# Side-chain changes in a nanobody against a Flammeovirga HPt domain

The starting design is a nanobody that sits against a mostly helical face of an HPt domain-containing protein from Flammeovirga, using its CDR loops and part of its framework. All structures and outcomes here are computed rather than measured, with each shift in binding reflecting how a structure prediction model rates that variant's interface.

Target sequence: MSTVQNPKMYDLTQLQALSRGDDSFVTKMIDSFLTNLNEGMEEINEAKSYNDWSTIAKVAHRLKPSFQILGVSSLSDVILHLEKDYLLDDFDEKGYIEIINTFLTSSSILKDQIQQFLHN

Starting nanobody: ELQLVESGGGLVQAGGSLTVSCAASGRTDSILFMGWSRQAPGKERELVAGILGGNITGYADTVKGRFTISRDNAKNTLYLQMNSLKPEDTAMYYCAAITLTYSGKPVTYWGQGTQVTVSG

Numbering is sequential along each chain and follows no antibody scheme. In the binder's CDR1, L32 rests on target Q68 and I69, and F33 on target L15, L18 and I69. CDR2 sets L52 against target M29, S66 and I69, and I56 against target S32 and N36. CDR3 reaches target Q14 through I98, P106 and T108. From the framework, L47 and W110 cover target L18, while D61 forms a salt bridge with target K28. This design is the first baseline, meaning the best design so far, on which each trial is built.

## Trial 1

What does L52I do in CDR2? Predicted binding is stronger, and the change enters the baseline. Isoleucine keeps leucine's contacts with target M29, S66 and I69 and adds P65, while binder N55 gains a hydrogen bond to target N36. The two side chains are equal in size, so branching closer to the backbone probably fits this largely nonpolar patch better.

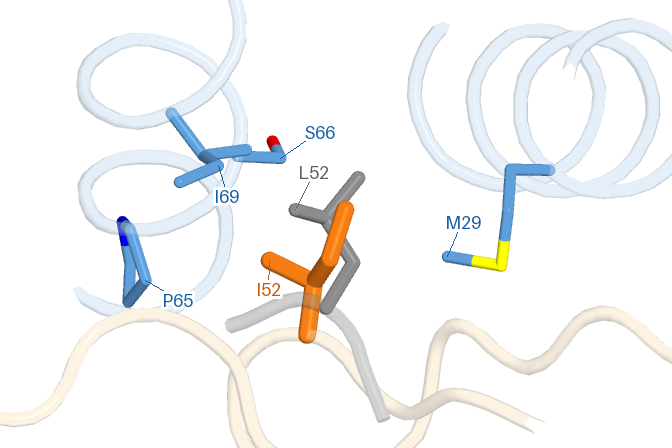
L52I, with the old side chain in gray, the new one in orange, and target M29, P65, S66 and I69 in blue. In every panel, a dashed line is a polar contact in that particular model; a bond that most other predictions lack is treated as absent in the text.

## Trial 2

How does I98S in CDR3 fare? It is expected to hurt binding, so the baseline stays. Isoleucine lies against target L18 and I69, which the short, polar serine hardly reaches, and binder F33 loses target L15. Reduced hydrophobic packing is the likely cost.

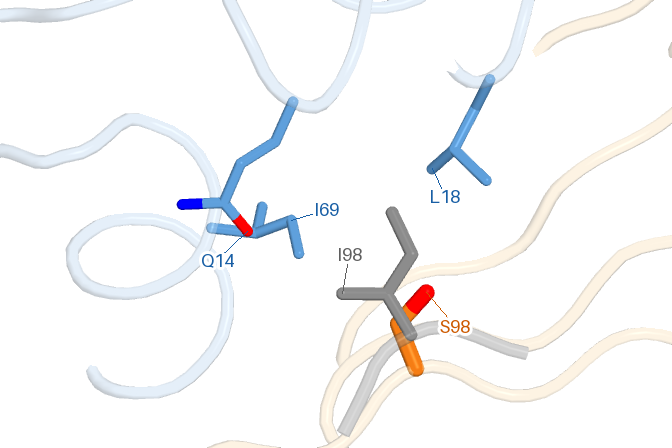
I98S beside target Q14, L18 and I69.

## Trial 3

What follows from G50Y in CDR2? Predicted binding is about the same, and glycine is retained. Tyrosine packs against target F25 and M29, which glycine only grazes. However, binder F33, L47 and I52 lose touch with target L15, S19 and M29, respectively, so gains and losses may cancel.

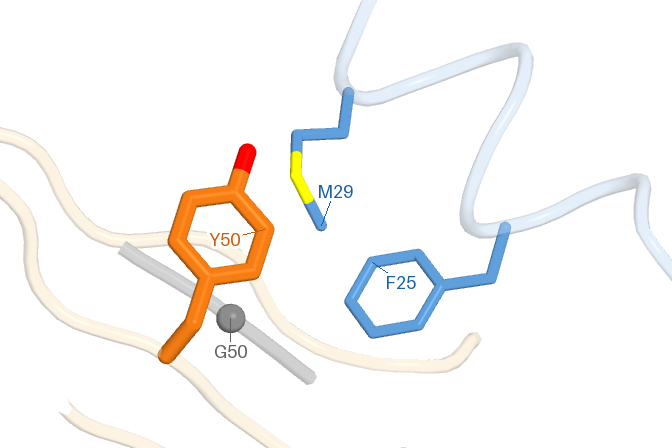
G50Y beside target F25 and M29.

## Trial 4

How does L32A in CDR1 affect the design? It is predicted to impair binding and is set aside. Alanine still meets target I69 but loses Q68. Binder L100 picks up that contact, apparently without replacing what the longer side chain supplies.

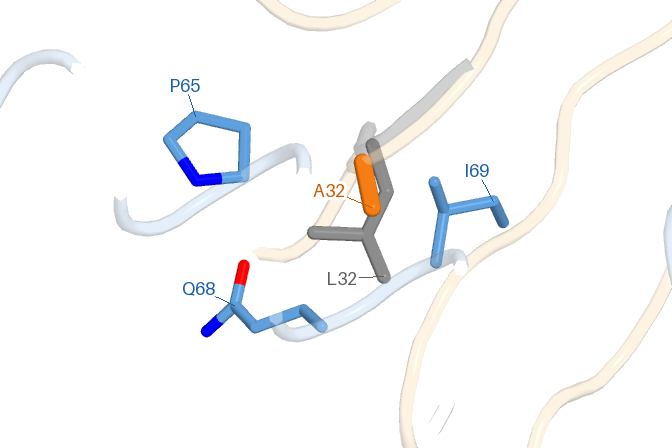
L32A with target P65, Q68 and I69.

## Trial 5

What happens with G50I+N55E in CDR2? Predicted binding is far weaker, and neither change is kept. In the baseline, G50 lightly touches target F25 and M29, and N55 hydrogen-bonds to target N36. The variant cannot be placed reliably on the target, so contacts offer no explanation, and neither change can be blamed alone.

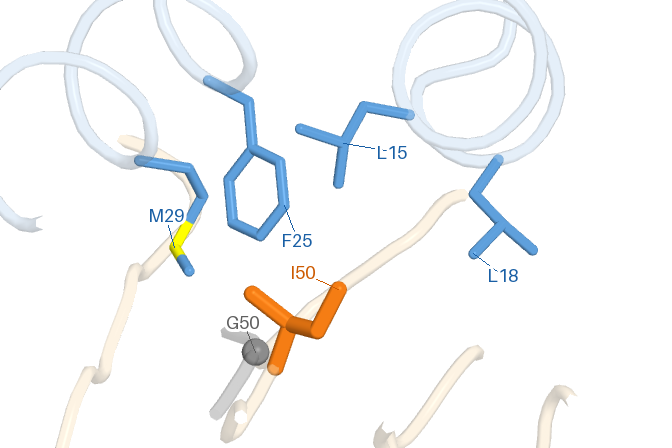
G50I with target L15, L18, F25 and M29.

## Trial 6

Where does I52F+I98S leave the design? The pair is expected to hurt binding greatly and is dropped. Both baseline isoleucines press on target I69 and its neighbors, whereas the variant has no dependable modelled position. I98S alone costs less in trial 2, so phenylalanine appears to add harm, perhaps because its ring is too bulky.

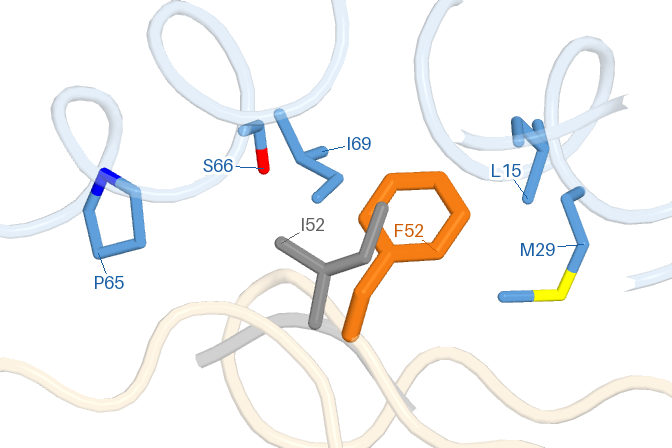
I52F with target L15, M29, P65, S66 and I69.

## Trial 7

What is the effect of Y59R in CDR2? Predicted binding holds roughly level, leaving the baseline as it is. Tyrosine and arginine both merely brush target F25 and K28, which suggests that this side chain contributes little to the interface.

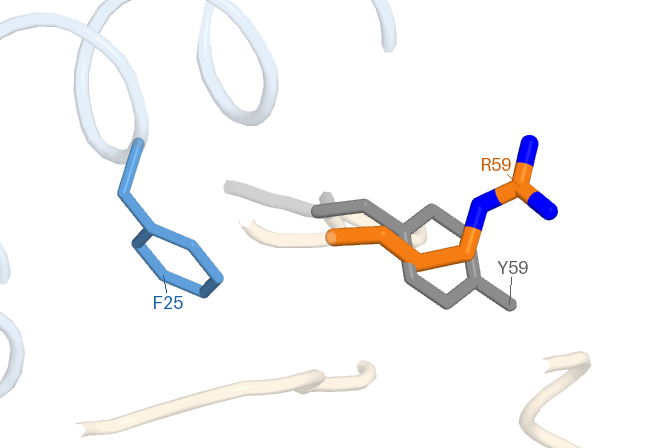
Y59R near target F25.

## Trial 8

How does I56V+T108V compare with the baseline? It is expected to make little difference to binding and is not adopted. In CDR2, valine preserves isoleucine's packing on target S32, F33 and N36. In CDR3, T108 has only a glancing contact with target L18, and its replacement has no steady partner. Little seems to be gained or lost at either site.

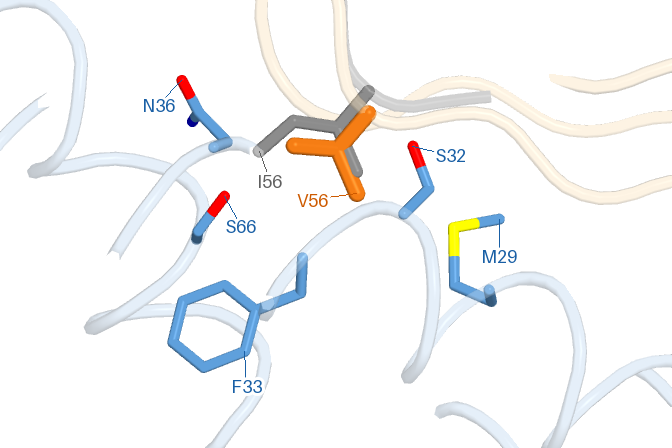
I56V with target M29, S32, F33, N36 and S66.

## Trial 9

What comes of G58Y in CDR2? Predicted binding is weaker, so the baseline stands. Tyrosine packs against target F25, K28 and M29, which glycine scarcely touches. Despite new hydrogen bonds elsewhere, binder F33 and L47 lose target L15 and S19, and binder E44 loses its salt bridge to target R20. The large ring may nudge the nanobody out of its fit.

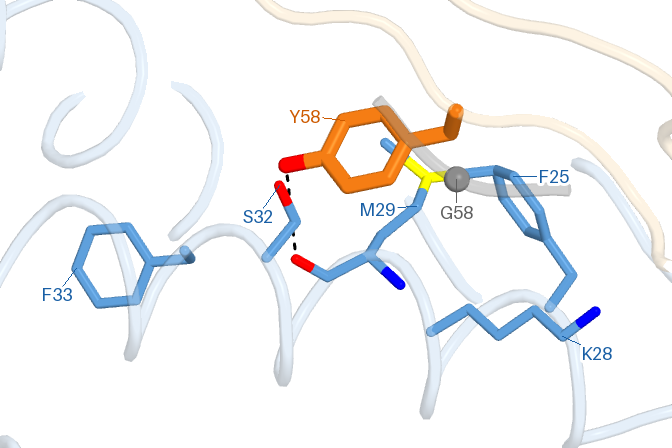
G58Y with target F25, K28, M29, S32 and F33.

## Trial 10

What does G58A do at the same position? It is predicted to improve binding greatly and joins L52I in the baseline. Alanine turns glycine's faint contact with target F25, K28 and M29 into packing, probably filling a gap too small for tyrosine. Binder E44 loses its salt bridge to target R20 here too, but binder K64 no longer lies close to target K28, which may ease repulsion between positive charges.

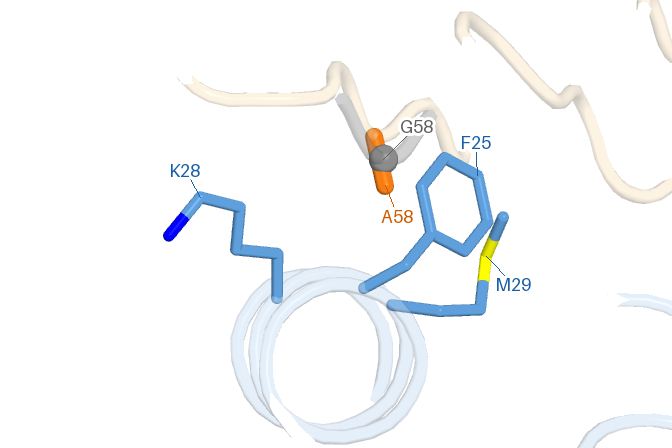
G58A beside target F25, K28 and M29.

## Trial 11

How does the design respond to G53R in CDR2? Predicted binding is much weaker, and glycine stays. Arginine presses on target P65, which glycine only skims, so lost contacts do not explain the result. Space may be tight here, or the loop may need a backbone shape that glycine adopts most easily.

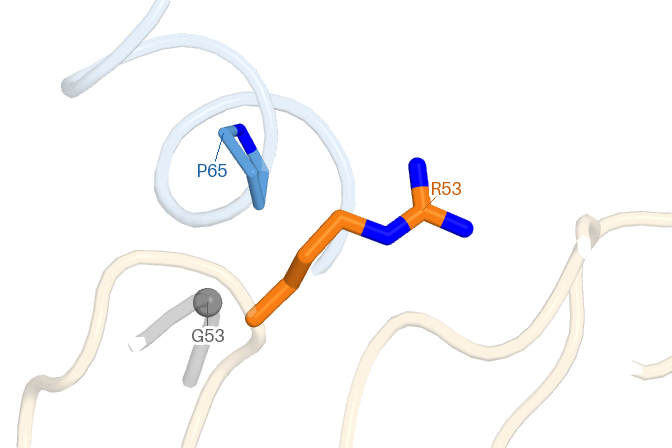
G53R next to target P65.

## Trial 12

What happens with I52E? It is expected to hurt binding severely and is discarded. Glutamate hydrogen-bonds to target S66 and still touches I69, but gives up isoleucine's packing on M29 and P65. Binder F33 and I98 also lose target L15 and I69, respectively. The hydrogen bonds probably cannot repay the cost of burying a charge among nonpolar groups.

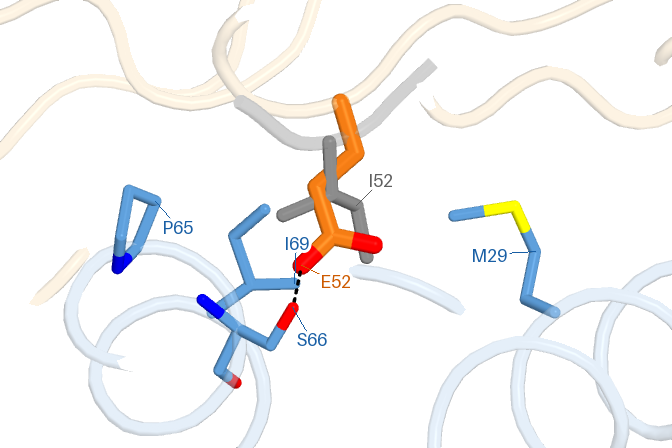
I52E with target M29, P65, S66 and I69.

## Trial 13

How does G53T fare? Predicted binding is weaker, and the baseline is unchanged. Threonine packs against target P65 where glycine makes only slight contact, and it costs less than arginine does. That two such different side chains both lose ground suggests a need for glycine's small size or flexibility.

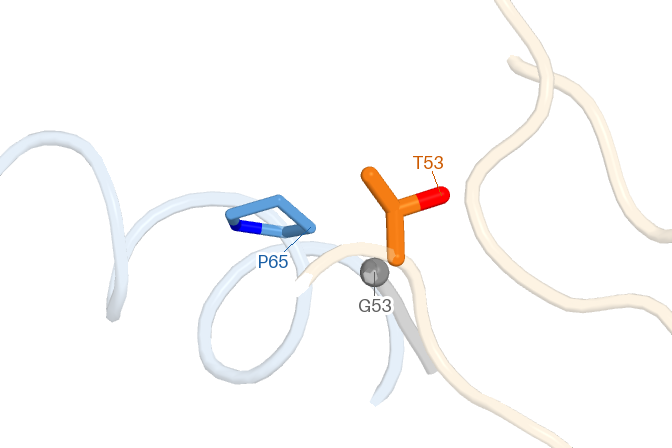
G53T next to target P65.

## Trial 14

What results from I56V+P106L? The pair is expected to help binding, and both changes enter the baseline. V56 keeps target S32 and N36 and adds target F33. In CDR3, L106 retains proline's contact with target Q14, reaches target I69 and forms a backbone hydrogen bond to Q14. Unlike proline, leucine has a backbone NH to donate. The neutral result of I56V+T108V hints that P106L matters more, but neither change is tested alone.

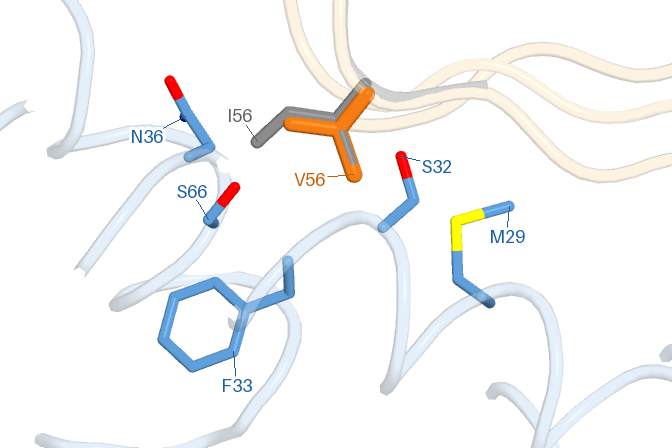
I56V beside target M29, S32, F33, N36 and S66.

## Trial 15

What does Y59D do? Predicted binding is essentially unchanged, so tyrosine remains. Where tyrosine only grazes target F25 and K28, aspartate makes a salt bridge and a backbone hydrogen bond with K28. Binder L106 meanwhile loses target I69. That loss may offset the gain, or competition from water may leave the salt bridge worth little.

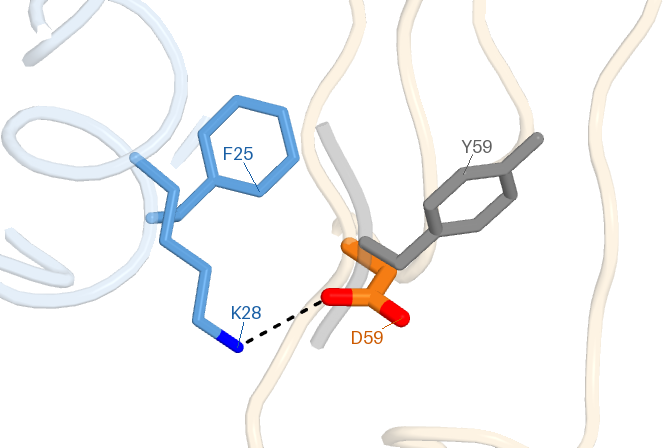
Y59D near target F25 and K28.

## Trial 16

How does I52D compare with the baseline? It is predicted to impair binding sharply and is not kept. Aspartate touches target M29 and hydrogen-bonds to S66, but lacks isoleucine's contacts with P65 and I69. Binder L32 loses those same target residues, and binder N55 loses its bond to target N36. As with glutamate, a charge seems poorly suited to this patch.

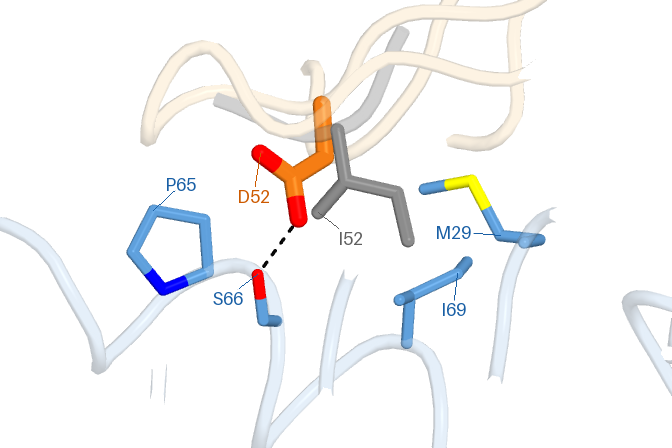
I52D with target M29, P65, S66 and I69.

## Trial 17

What follows from N55D? Binding is expected to stay much the same, and the baseline keeps asparagine. A hydrogen bond to target N36 gives way to packing and a salt bridge with target R62, apparently an even exchange of polar partners.

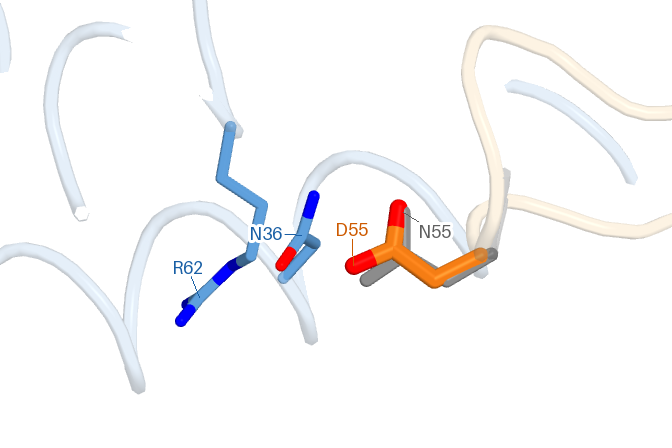
N55D with target N36 and R62.

## Trial 18

Where does N55S+V56Q leave the design? Predicted binding is weaker, so neither change is carried forward. Serine loses asparagine's bond to target N36 and finds no stable partner. Glutamine keeps valine's packing on target S32 and F33 and hydrogen-bonds to target N36 and S66, but binder F33 and A58 lose target L15 and F25. The lost contacts may outweigh the new bonds, though the two changes cannot be separated.

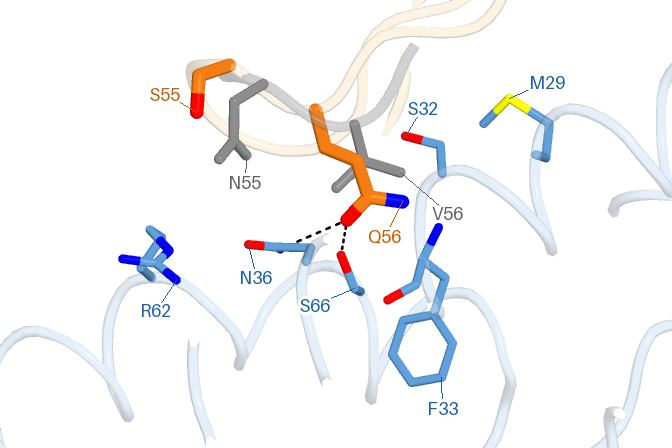
N55S+V56Q with target M29, S32, F33, N36, R62 and S66.

## Trial 19

What is the effect of I98F? It is expected to hurt binding heavily, and isoleucine stays. Isoleucine spans target Q14, L18 and I69, whereas phenylalanine holds only L18. Binder F33, L106 and W110 also lose target L15, I69 and L18, respectively. Together with I98S, this suggests that the site depends on shape as well as hydrophobicity.

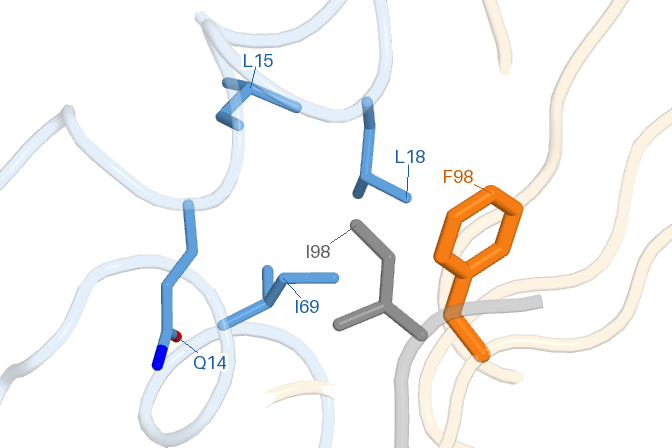
I98F with target Q14, L15, L18 and I69.

## The best design and what the target favors

The best design is the baseline from trial 14, L52I+I56V+G58A+P106L, whose predicted binding is far stronger than that of the start. Its interface is modelled with confidence.

Final nanobody: ELQLVESGGGLVQAGGSLTVSCAASGRTDSILFMGWSRQAPGKERELVAGIIGGNVTAYADTVKGRFTISRDNAKNTLYLQMNSLKPEDTAMYYCAAITLTYSGKLVTYWGQGTQVTVSG

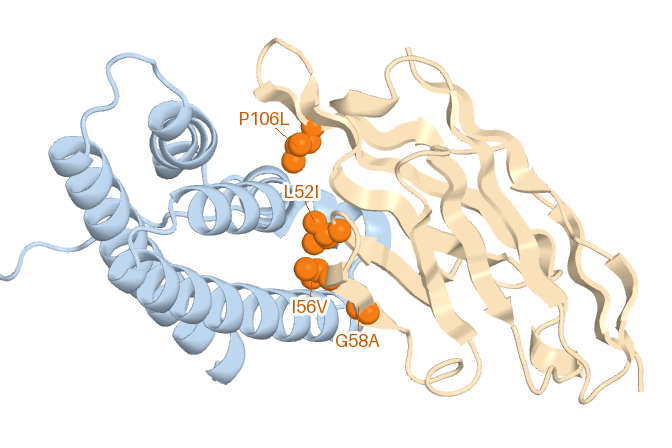
The whole final complex, with the target in pale blue, the binder in pale orange, and side chains that differ from the start as orange spheres.

The predictions favor closely fitted nonpolar side chains over target L15, L18, F25, M29, P65 and I69. On the binder, that means isoleucine at 52 and 98, leucine at 32 and a small alanine at 58, with glycine kept at 53. V56 and L106 are favored as a pair. Binder F33, L47 and W110 complete the packing around target L18, although no trial varies them.

Binder positions 55 and 59 accept some charged replacements, but new salt bridges there bring no clear predicted gain. The predictions argue against acidic residues at 52, aromatic rings at 58, 98 and probably 52, and shortened side chains at 32 or 98. Above all, they favor filling small gaps while leaving the neighboring hydrophobic contacts intact.